Choosing side chains for an antibody against a PucR helix-turn-helix domain

The target, the PucR C-terminal helix-turn-helix domain-containing protein from Eubacteriales (possibly one domain of it): MDKNLLHTGISFIENDLNISKTSSYLFLHRNTLIYRLEKIKEILGLDIKTFKDAFIFYISIKSYFISKP
The starting antibody, heavy-chain variable domain and then light-chain variable domain: VH: EVQLVESGGGLVQPGGSLRLSCAASGYTLSGSIMNWVRQAPGKGLEWVGMIDFDDGRTRYNQKFKDRFTISVDKSKNTLYLQMNSLRAEDTAVYYCARSSEKFPYHPAEYWGQGTLVTVSS VL: DIQMTQSPSSLSASVGDRVTITCRASKTISLALAWYQQKPGKAPKLLIYSTDDLQSGVPSRFSGSGSGTDFTLTISSLQPEDFATYYCQQGYGRSITFGQGTKVEIK

Modelled complex:
Amino acid sequence: MDKNLLHTGISFIENDLNISKTSSYLFLHRNTLIYRLEKIKEILGLDIKTFKDAFIFYISIKSYFISKP
Amino acid sequence: EVQLVESGGGLVQPGGSLRLSCAASGYTLSGSIMNWVRQAPGKGLEWVGMIDFDDGRTRYNQKFKDRFTISVDKSKNTLYLQMNSLRAEDTAVYYCARSSEKFPYHPAEYWGQGTLVTVSS
Amino acid sequence: DIQMTQSPSSLSASVGDRVTITCRASKTISLALAWYQQKPGKAPKLLIYSTDDLQSGVPSRFSGSGSGTDFTLTISSLQPEDFATYYCQQGYGRSITFGQGTKVEIK
């Protein structure tokens, strides 16, 4: 998964799973954000608009950074 | 292929106003996030602000918020910077630049050649 | 605002040298770091975005690394056209900020 999607997902989580807040913070069009969230779902099978999948996504990112050589 | 050309720079008195333009040719700015960045002579780069070309939302470096206004004219495919209450420290080359869509944190992929603004008595 | 501090402010090097420039952010910016090259009288040119992704057309002798607060631009074998000023830039915060620049000069 490319860094664009990774950081979009991180920012979405950091902005309370809120599309409007995230698009404002990232200075993105809402449709661009929505598209990227759908790509995350397509690639990982995670709908991070839901808490359960956002939590799995976050833990996976944190585990990746901790184990990074 | 993307060509950005700034214009409107020149000599202006302290306290004066000036409007800079940035025109694009060979490419529509629709869908773009556009930036103004300045560079005082012999100094580094300083971000002025950015605008969503489609809906006109802006974000400014707080240093300039009250004196500078970024706007667009979609029919002319053109970006503007209105500068008011100019001071000697505003003397700089002013660049327009287009943010990359490849990364969400707005690295500036295309730059104009700049237009010089000199604020002097 | 997130402050970006570059090191060194200037350096002298010979063609063929390995050159390393560092950039430190006052807070974590994750991977939201770009590098630019600027020659006198010219606009900046984007070299690297997202810490280590080369912009199209940029020679592979340029590379980036780092994360969080500490970032590095490396030129593996300096060429005559690489004598320029280099800037880092963060876009993670609400405002975009640049480092103060590093001038690379002929020794």

Helix-turn-helix domains are best known for binding DNA. Here the antibody sits across several of the target's helices and the loop at Phe27 to His29. Residues are numbered straight along each chain, not by an antibody scheme. In the starting model, heavy-chain Ile33, Met50, Asp52, Arg57 and Arg59 crowd around target Phe27, while the third heavy-chain loop (CDR-H3) reaches target Asn4, His7, Leu26 and Arg36. Light-chain Asp52 and Asp53 pair with target Lys3, and light-chain Tyr92 meets target Glu14 and Tyr25. Both the structures and the verdicts on binding are a computer model's predictions, not measurements. Each round tests a change on the reference, the best design so far.

1. Q: Heavy-chain Phe103, in CDR-H3, only grazes target Asn4; light-chain Asp53, in CDR-L2, forms a salt bridge with target Lys3. Choose one label for heavy-chain Phe103Thr/light-chain Asp53Tyr: beneficial, detrimental, or neutral.
A: Detrimental, the model predicts, so the reference stays. Tyr53 still packs on Lys3 and hydrogen-bonds to target Asp2, but it has no negative charge to pair with the lysine. That probably hurts, though the two changes are not separated.

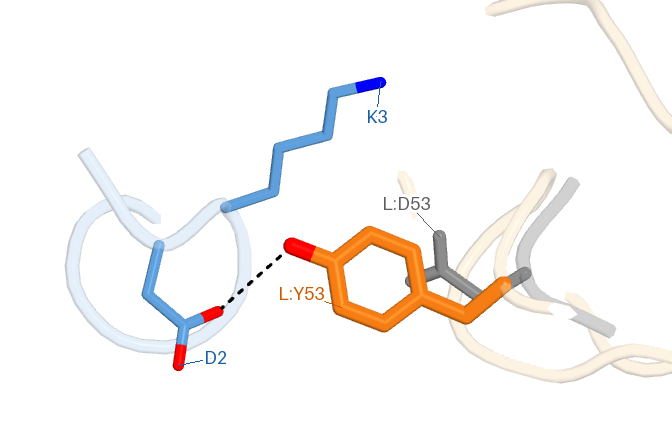
Light-chain Asp53Tyr near target Asp2 and Lys3, with the old side chain in gray, the new one in orange and the target's residues in blue. Each close-up shows one of several predicted models, with close polar atoms joined by dashes; the text goes by what most predictions agree on, which may be fewer bonds.

2. Q: Heavy-chain Ile51, in CDR-H2, makes slight contact with target Phe27. What's the likely effect of heavy-chain Ile51Val?
A: Likely no real change in binding, and the reference stays. Val51 makes the same slight contact, as one might expect when one greasy side chain replaces another only a little larger.

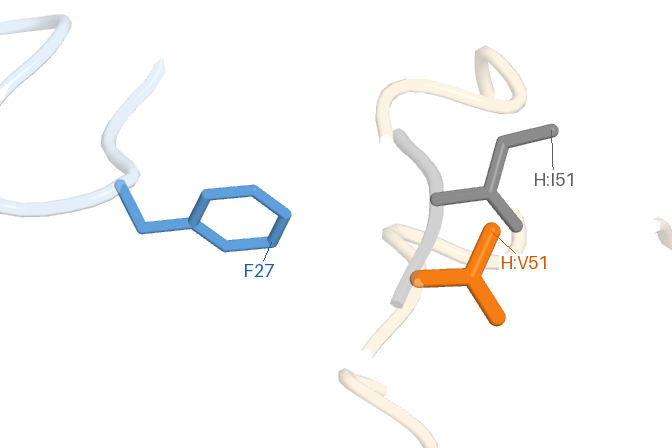
Heavy-chain Ile51Val beside target Phe27.

3. Q: Light-chain Ser30, in CDR-L1, has no lasting contact with the target. Would light-chain Ser30Tyr leave the antibody binding any differently from the reference?
A: Yes, more strongly, by prediction, and Tyr30 joins the reference. It packs on target Ile10, Ile61 and Phe65 and hydrogen-bonds to Glu14 and Lys62. The likely reason is that tyrosine brings both an aromatic ring and a polar group to a spot that serine is too small to fill.

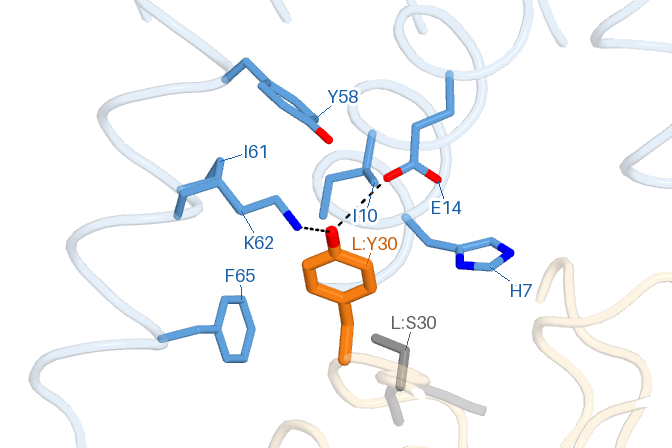
Light-chain Ser30Tyr among target His7, Ile10, Glu14, Tyr58, Ile61, Lys62 and Phe65.

4. Q: Heavy-chain Phe103 still only grazes target Asn4. Light-chain Tyr92, in CDR-L3, packs on target His7, hydrogen-bonds to Glu14, and makes a backbone hydrogen bond to Tyr25. Is there any binding benefit from heavy-chain Phe103Arg/light-chain Tyr92Ser?
A: No benefit and no harm, according to the model; the reference stays. Arg103 touches Asn4 as lightly as before. Ser92 keeps only the backbone bond to Tyr25, presumably because it is too small for the rest. A level result from two changes may hide a gain and a loss that cancel.

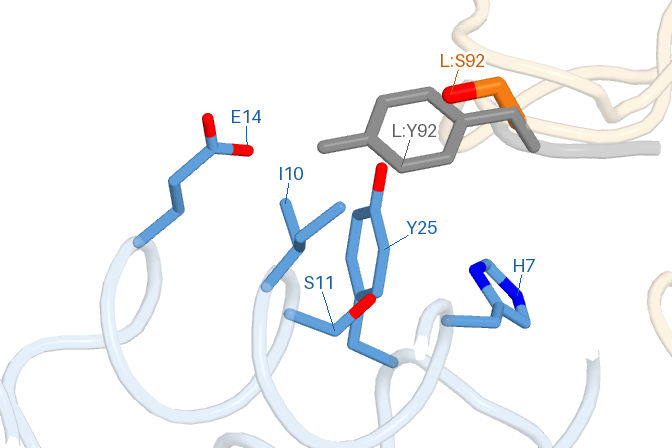
Light-chain Tyr92Ser near target His7, Ile10, Ser11, Glu14 and Tyr25.

5. Q: Light-chain Gly93, next along CDR-L3, lightly touches target Tyr25. What is the verdict on light-chain Gly93Ser: a help, a hindrance, or neither for binding the target?
A: Neither, really, by prediction, and the reference stays. Ser93 touches Tyr25 just as lightly. Heavy-chain Glu101 gains contacts with target Leu28 and His29 in this model, but the predicted binding does not move with them.

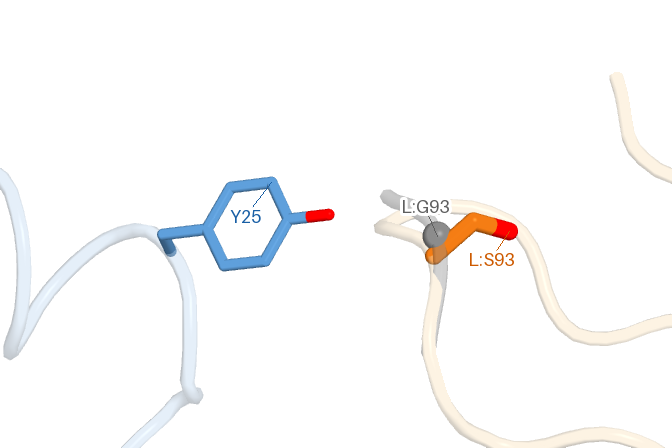
Light-chain Gly93Ser beside target Tyr25.

6. Q: Light-chain Tyr30 packs on target Ile10, Ile61 and Phe65 and hydrogen-bonds to Glu14 and Lys62. Choose one label for light-chain Tyr30Ile: beneficial, detrimental, or neutral.
A: Detrimental, in the model's estimate, so Tyr30 stays. Ile30 still packs on Ile10, Lys62 and Phe65, but both hydrogen bonds are gone. Isoleucine has no polar group to replace them, which is the likely cost.

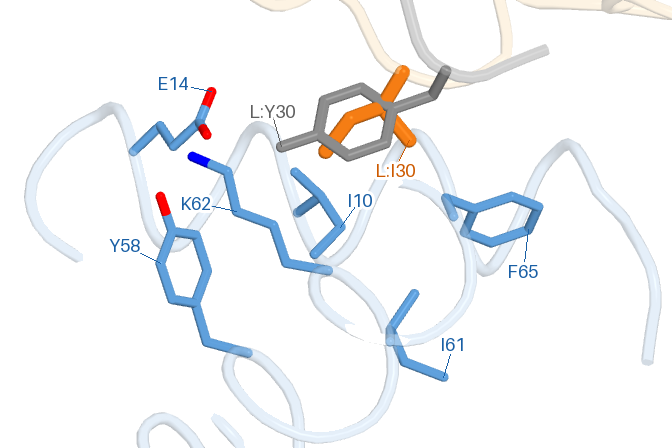
Light-chain Tyr30Ile among target Ile10, Glu14, Tyr58, Ile61, Lys62 and Phe65.

7. Q: The same Tyr30, with the same contacts, now meets a polar replacement. What's the likely effect of light-chain Tyr30Gln?
A: Likely a loss in binding, and the reference stays. Gln30 packs only on Ile10 and forms none of the old hydrogen bonds. Being polar is apparently not enough here without the bulk of an aromatic ring.

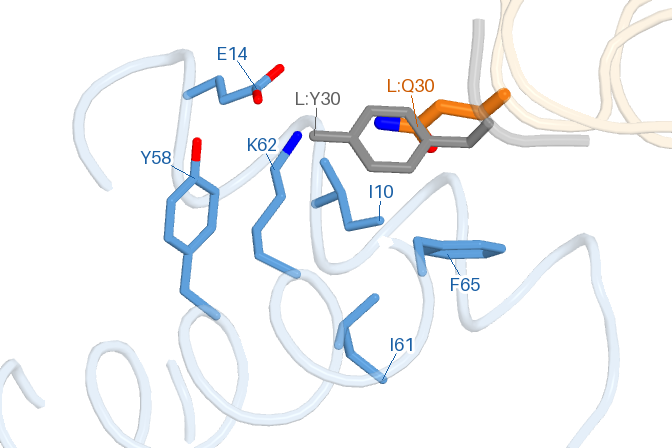
Light-chain Tyr30Gln among target Ile10, Glu14, Tyr58, Ile61, Lys62 and Phe65.

8. Q: Heavy-chain Thr58, in CDR-H2, brushes target Phe27. Would heavy-chain Thr58Leu leave the antibody binding any differently from the reference?
A: No, essentially no differently, the model expects, and the reference stays. Leu58 also just brushes Phe27, so its extra greasy surface seems to find little to cover.

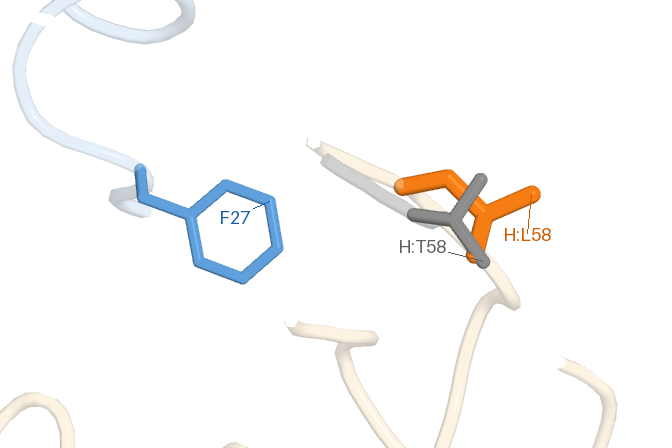
Heavy-chain Thr58Leu beside target Phe27.

9. Q: Heavy-chain Ile51 lightly touches target Phe27, and light-chain Tyr92 holds His7, Glu14 and Tyr25 as before. Is there any binding benefit from heavy-chain Ile51Tyr/light-chain Tyr92Thr?
A: None. The pair is a predicted liability, and a large one; the reference stays. Tyr51 gains no firmer hold on Phe27. Thr92 keeps the packing on His7 and the backbone bond to Tyr25 but loses the hydrogen bond to Glu14. That loss may contribute, as may the bulk of Tyr51, and this round cannot divide the blame.

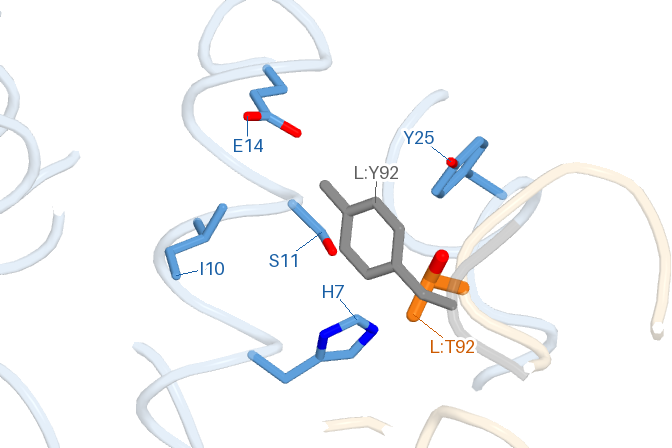
Light-chain Tyr92Thr near target His7, Ile10, Ser11, Glu14 and Tyr25.

10. Q: Heavy-chain Phe103, grazing target Asn4, is now changed alone. What is the verdict on heavy-chain Phe103Arg: a help, a hindrance, or neither for binding the target?
A: A help, by prediction, and Arg103 joins the reference. Its own contact with Asn4 is as slight as phenylalanine's, and the only new contact is neighboring Pro104 packing on target Lys3, so the contacts hardly explain the gain. Set beside round 4, the result suggests that Tyr92Ser was costing something there.

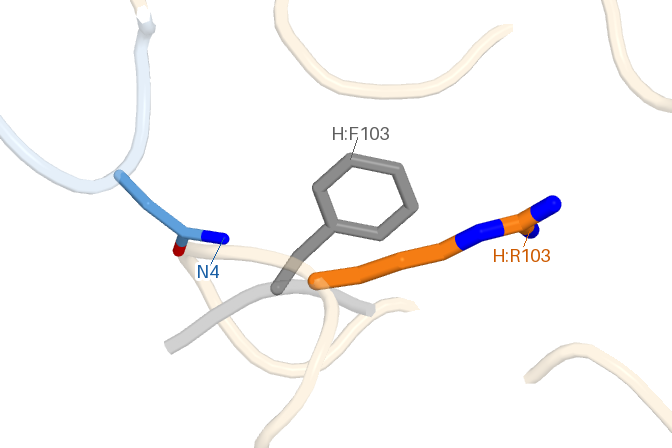
Heavy-chain Phe103Arg beside target Asn4.

11. Q: Two CDR-H2 arginines come next. Heavy-chain Arg57 packs on target Phe27; heavy-chain Arg59 packs on Tyr25 and Phe27, and its side chain hydrogen-bonds to the backbone of Ser24 and Tyr25. Choose one label for heavy-chain Arg57Tyr/Arg59Ile: beneficial, detrimental, or neutral.
A: Detrimental, and by a wide predicted margin; both arginines stay. Tyr57 packs on Ser24 and Phe27, and Ile59 still packs on Phe27. What disappears is Arg59's hydrogen bonding, which isoleucine cannot supply. That is the likelier cause, though the changes came together.

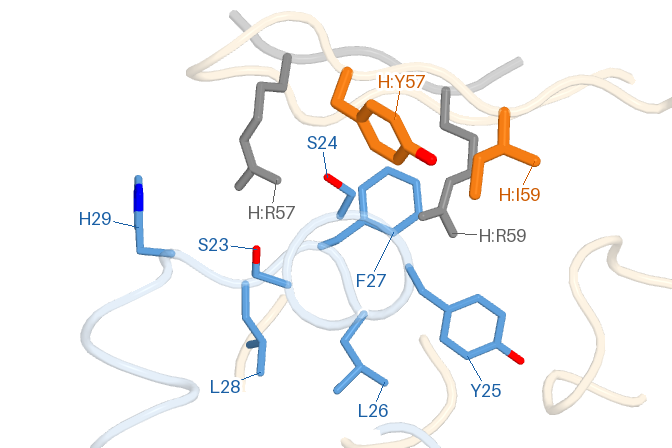
Heavy-chain Arg57Tyr/Arg59Ile around target Ser23, Ser24, Tyr25, Leu26, Phe27, Leu28 and His29.

12. Q: Heavy-chain Arg57 packs on target Phe27, and heavy-chain Pro104, in CDR-H3, packs on Lys3, Asn4 and His7. What's the likely effect of heavy-chain Arg57Leu/Pro104Arg?
A: Likely a loss in binding, and a large one, so the reference stays. Leu57 still packs on Phe27, but Arg104 settles on nothing. A positive side chain probably sits poorly near the positive Lys3, although the share owed to Arg57Leu is unknown.

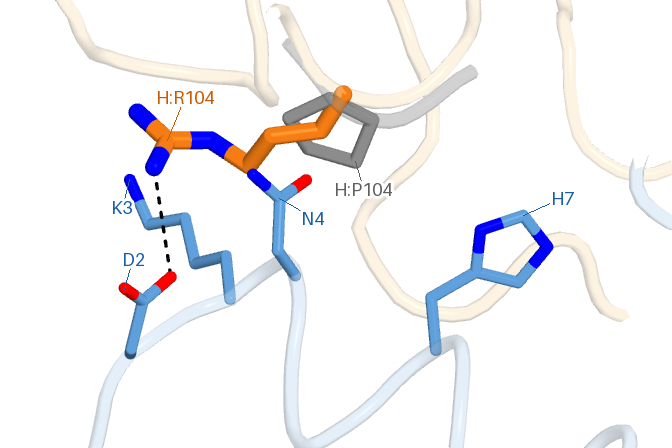
Heavy-chain Pro104Arg near target Asp2, Lys3, Asn4 and His7.

13. Q: Heavy-chain Glu101, in CDR-H3, packs on target Leu28, hydrogen-bonds through its side chain to the backbone of His29, and makes a backbone hydrogen bond to Arg36. Light-chain Ile96, in CDR-L3, has no lasting contact. Would heavy-chain Glu101Pro/light-chain Ile96Pro leave the antibody binding any differently from the reference?
A: Yes, more strongly, the model predicts, and both prolines join the reference. Yet Pro101 keeps only the backbone bond to Arg36, Pro96 still touches nothing steadily, and heavy-chain His106 loses its hydrogen bond to the backbone of Leu26. The contacts do not explain the gain, nor show which proline matters.

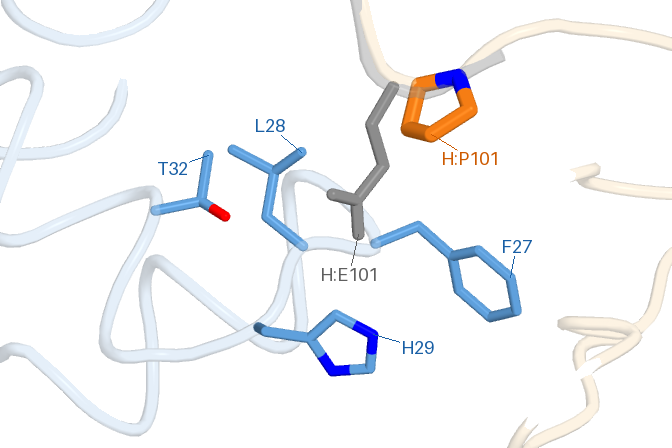
Heavy-chain Glu101Pro near target Phe27, Leu28, His29 and Thr32.

14. Q: In this updated reference, light-chain Tyr30 packs on target Ile10 and Phe65 and hydrogen-bonds to Glu14 and Lys62. Is there any binding benefit from light-chain Tyr30Ile here?
A: None. It is a large liability by prediction, and Tyr30 stays. Ile30 packs on the same two residues but again makes no hydrogen bonds, the same likely weakness as in round 6. Light-chain Ser67 and Tyr92 also lose their packing on Phe65 and His7.

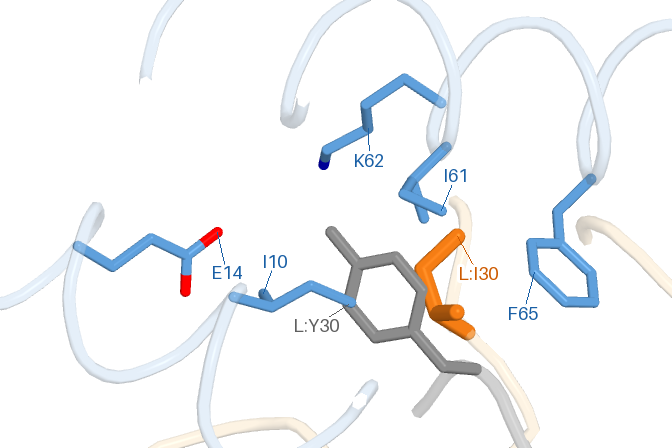
Light-chain Tyr30Ile among target Ile10, Glu14, Ile61, Lys62 and Phe65.

15. Q: Light-chain Tyr92 packs on target His7, hydrogen-bonds to Glu14, and makes a backbone hydrogen bond to Tyr25. What is the verdict on light-chain Tyr92Arg: a help, a hindrance, or neither for binding the target?
A: Neither, really, in the model's view; the reference stays. Arg92 gives up the packing on His7, keeps the backbone bond, and forms a salt bridge with Glu14. Opposite charges plausibly make up for the lost ring.

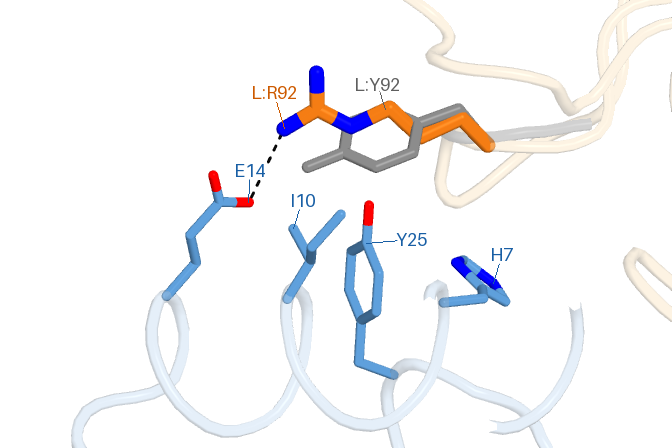
Light-chain Tyr92Arg near target His7, Ile10, Glu14 and Tyr25.

16. Q: Light-chain Gly93 still lightly touches target Tyr25. Choose one label for light-chain Gly93Ser in this reference: beneficial, detrimental, or neutral.
A: Neutral, by prediction, as in round 5, and the reference stays. Ser93 makes the same faint contact, so this small polar addition seems to have nothing to work with.

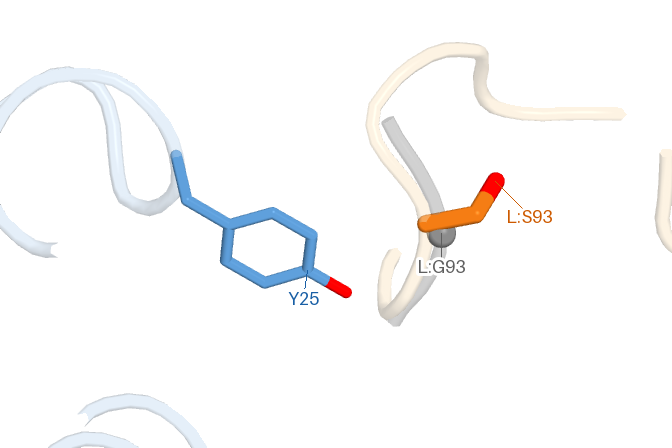
Light-chain Gly93Ser beside target Tyr25.

The best design overall is therefore the reference left by round 13. It carries light-chain Ser30Tyr, heavy-chain Phe103Arg, and heavy-chain Glu101Pro/light-chain Ile96Pro, and its predicted binding is far better than the starting antibody's: VH: EVQLVESGGGLVQPGGSLRLSCAASGYTLSGSIMNWVRQAPGKGLEWVGMIDFDDGRTRYNQKFKDRFTISVDKSKNTLYLQMNSLRAEDTAVYYCARSSPKRPYHPAEYWGQGTLVTVSS VL: DIQMTQSPSSLSASVGDRVTITCRASKTIYLALAWYQQKPGKAPKLLIYSTDDLQSGVPSRFSGSGSGTDFTLTISSLQPEDFATYYCQQGYGRSPTFGQGTKVEIK

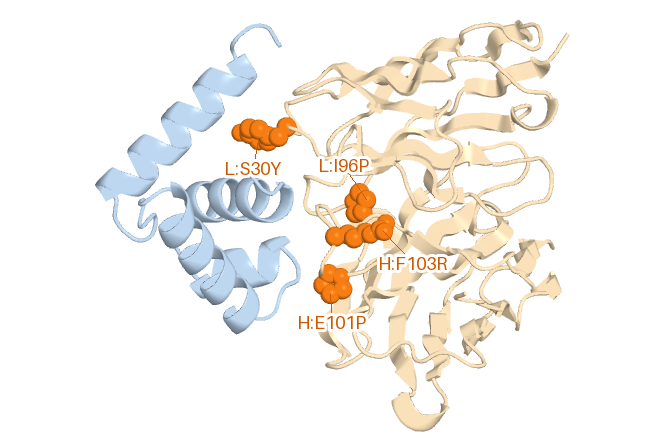
The whole final complex, with the target in pale blue, the antibody in pale orange, and the side chains that differ from the start as orange spheres.

What does this target want from a binder? The clearest answer is at light-chain 30, where the predictions favor tyrosine over serine, isoleucine and glutamine: an aromatic side chain that can pack on Ile10 and Phe65 and also hydrogen-bond to Glu14 and Lys62. At light-chain 92, they favor a side chain that can engage Glu14. Tyrosine and arginine come out level, while the smaller serine and threonine look poorer, though each was tried only alongside another change.

Around Phe27, the predictions favor keeping heavy-chain Arg57 and Arg59, with Arg59 valued for its hydrogen bonds to the target's backbone. Neither was tested alone. Near Lys3, they lean toward the acidic light-chain Asp53 and the uncharged heavy-chain Pro104, and away from a positive charge at 104, again from paired changes. Arginine at heavy-chain 103 is favored over phenylalanine, and the two prolines are favored as a pair, for reasons the contacts leave open.

Valine at heavy-chain 51, leucine at heavy-chain 58 and serine at light-chain 93 change little, so these faintly touching positions offer little to gain from such swaps. What the predictions warn against is giving up a side chain's hydrogen bonds or charge pairing merely to keep its greasy contact.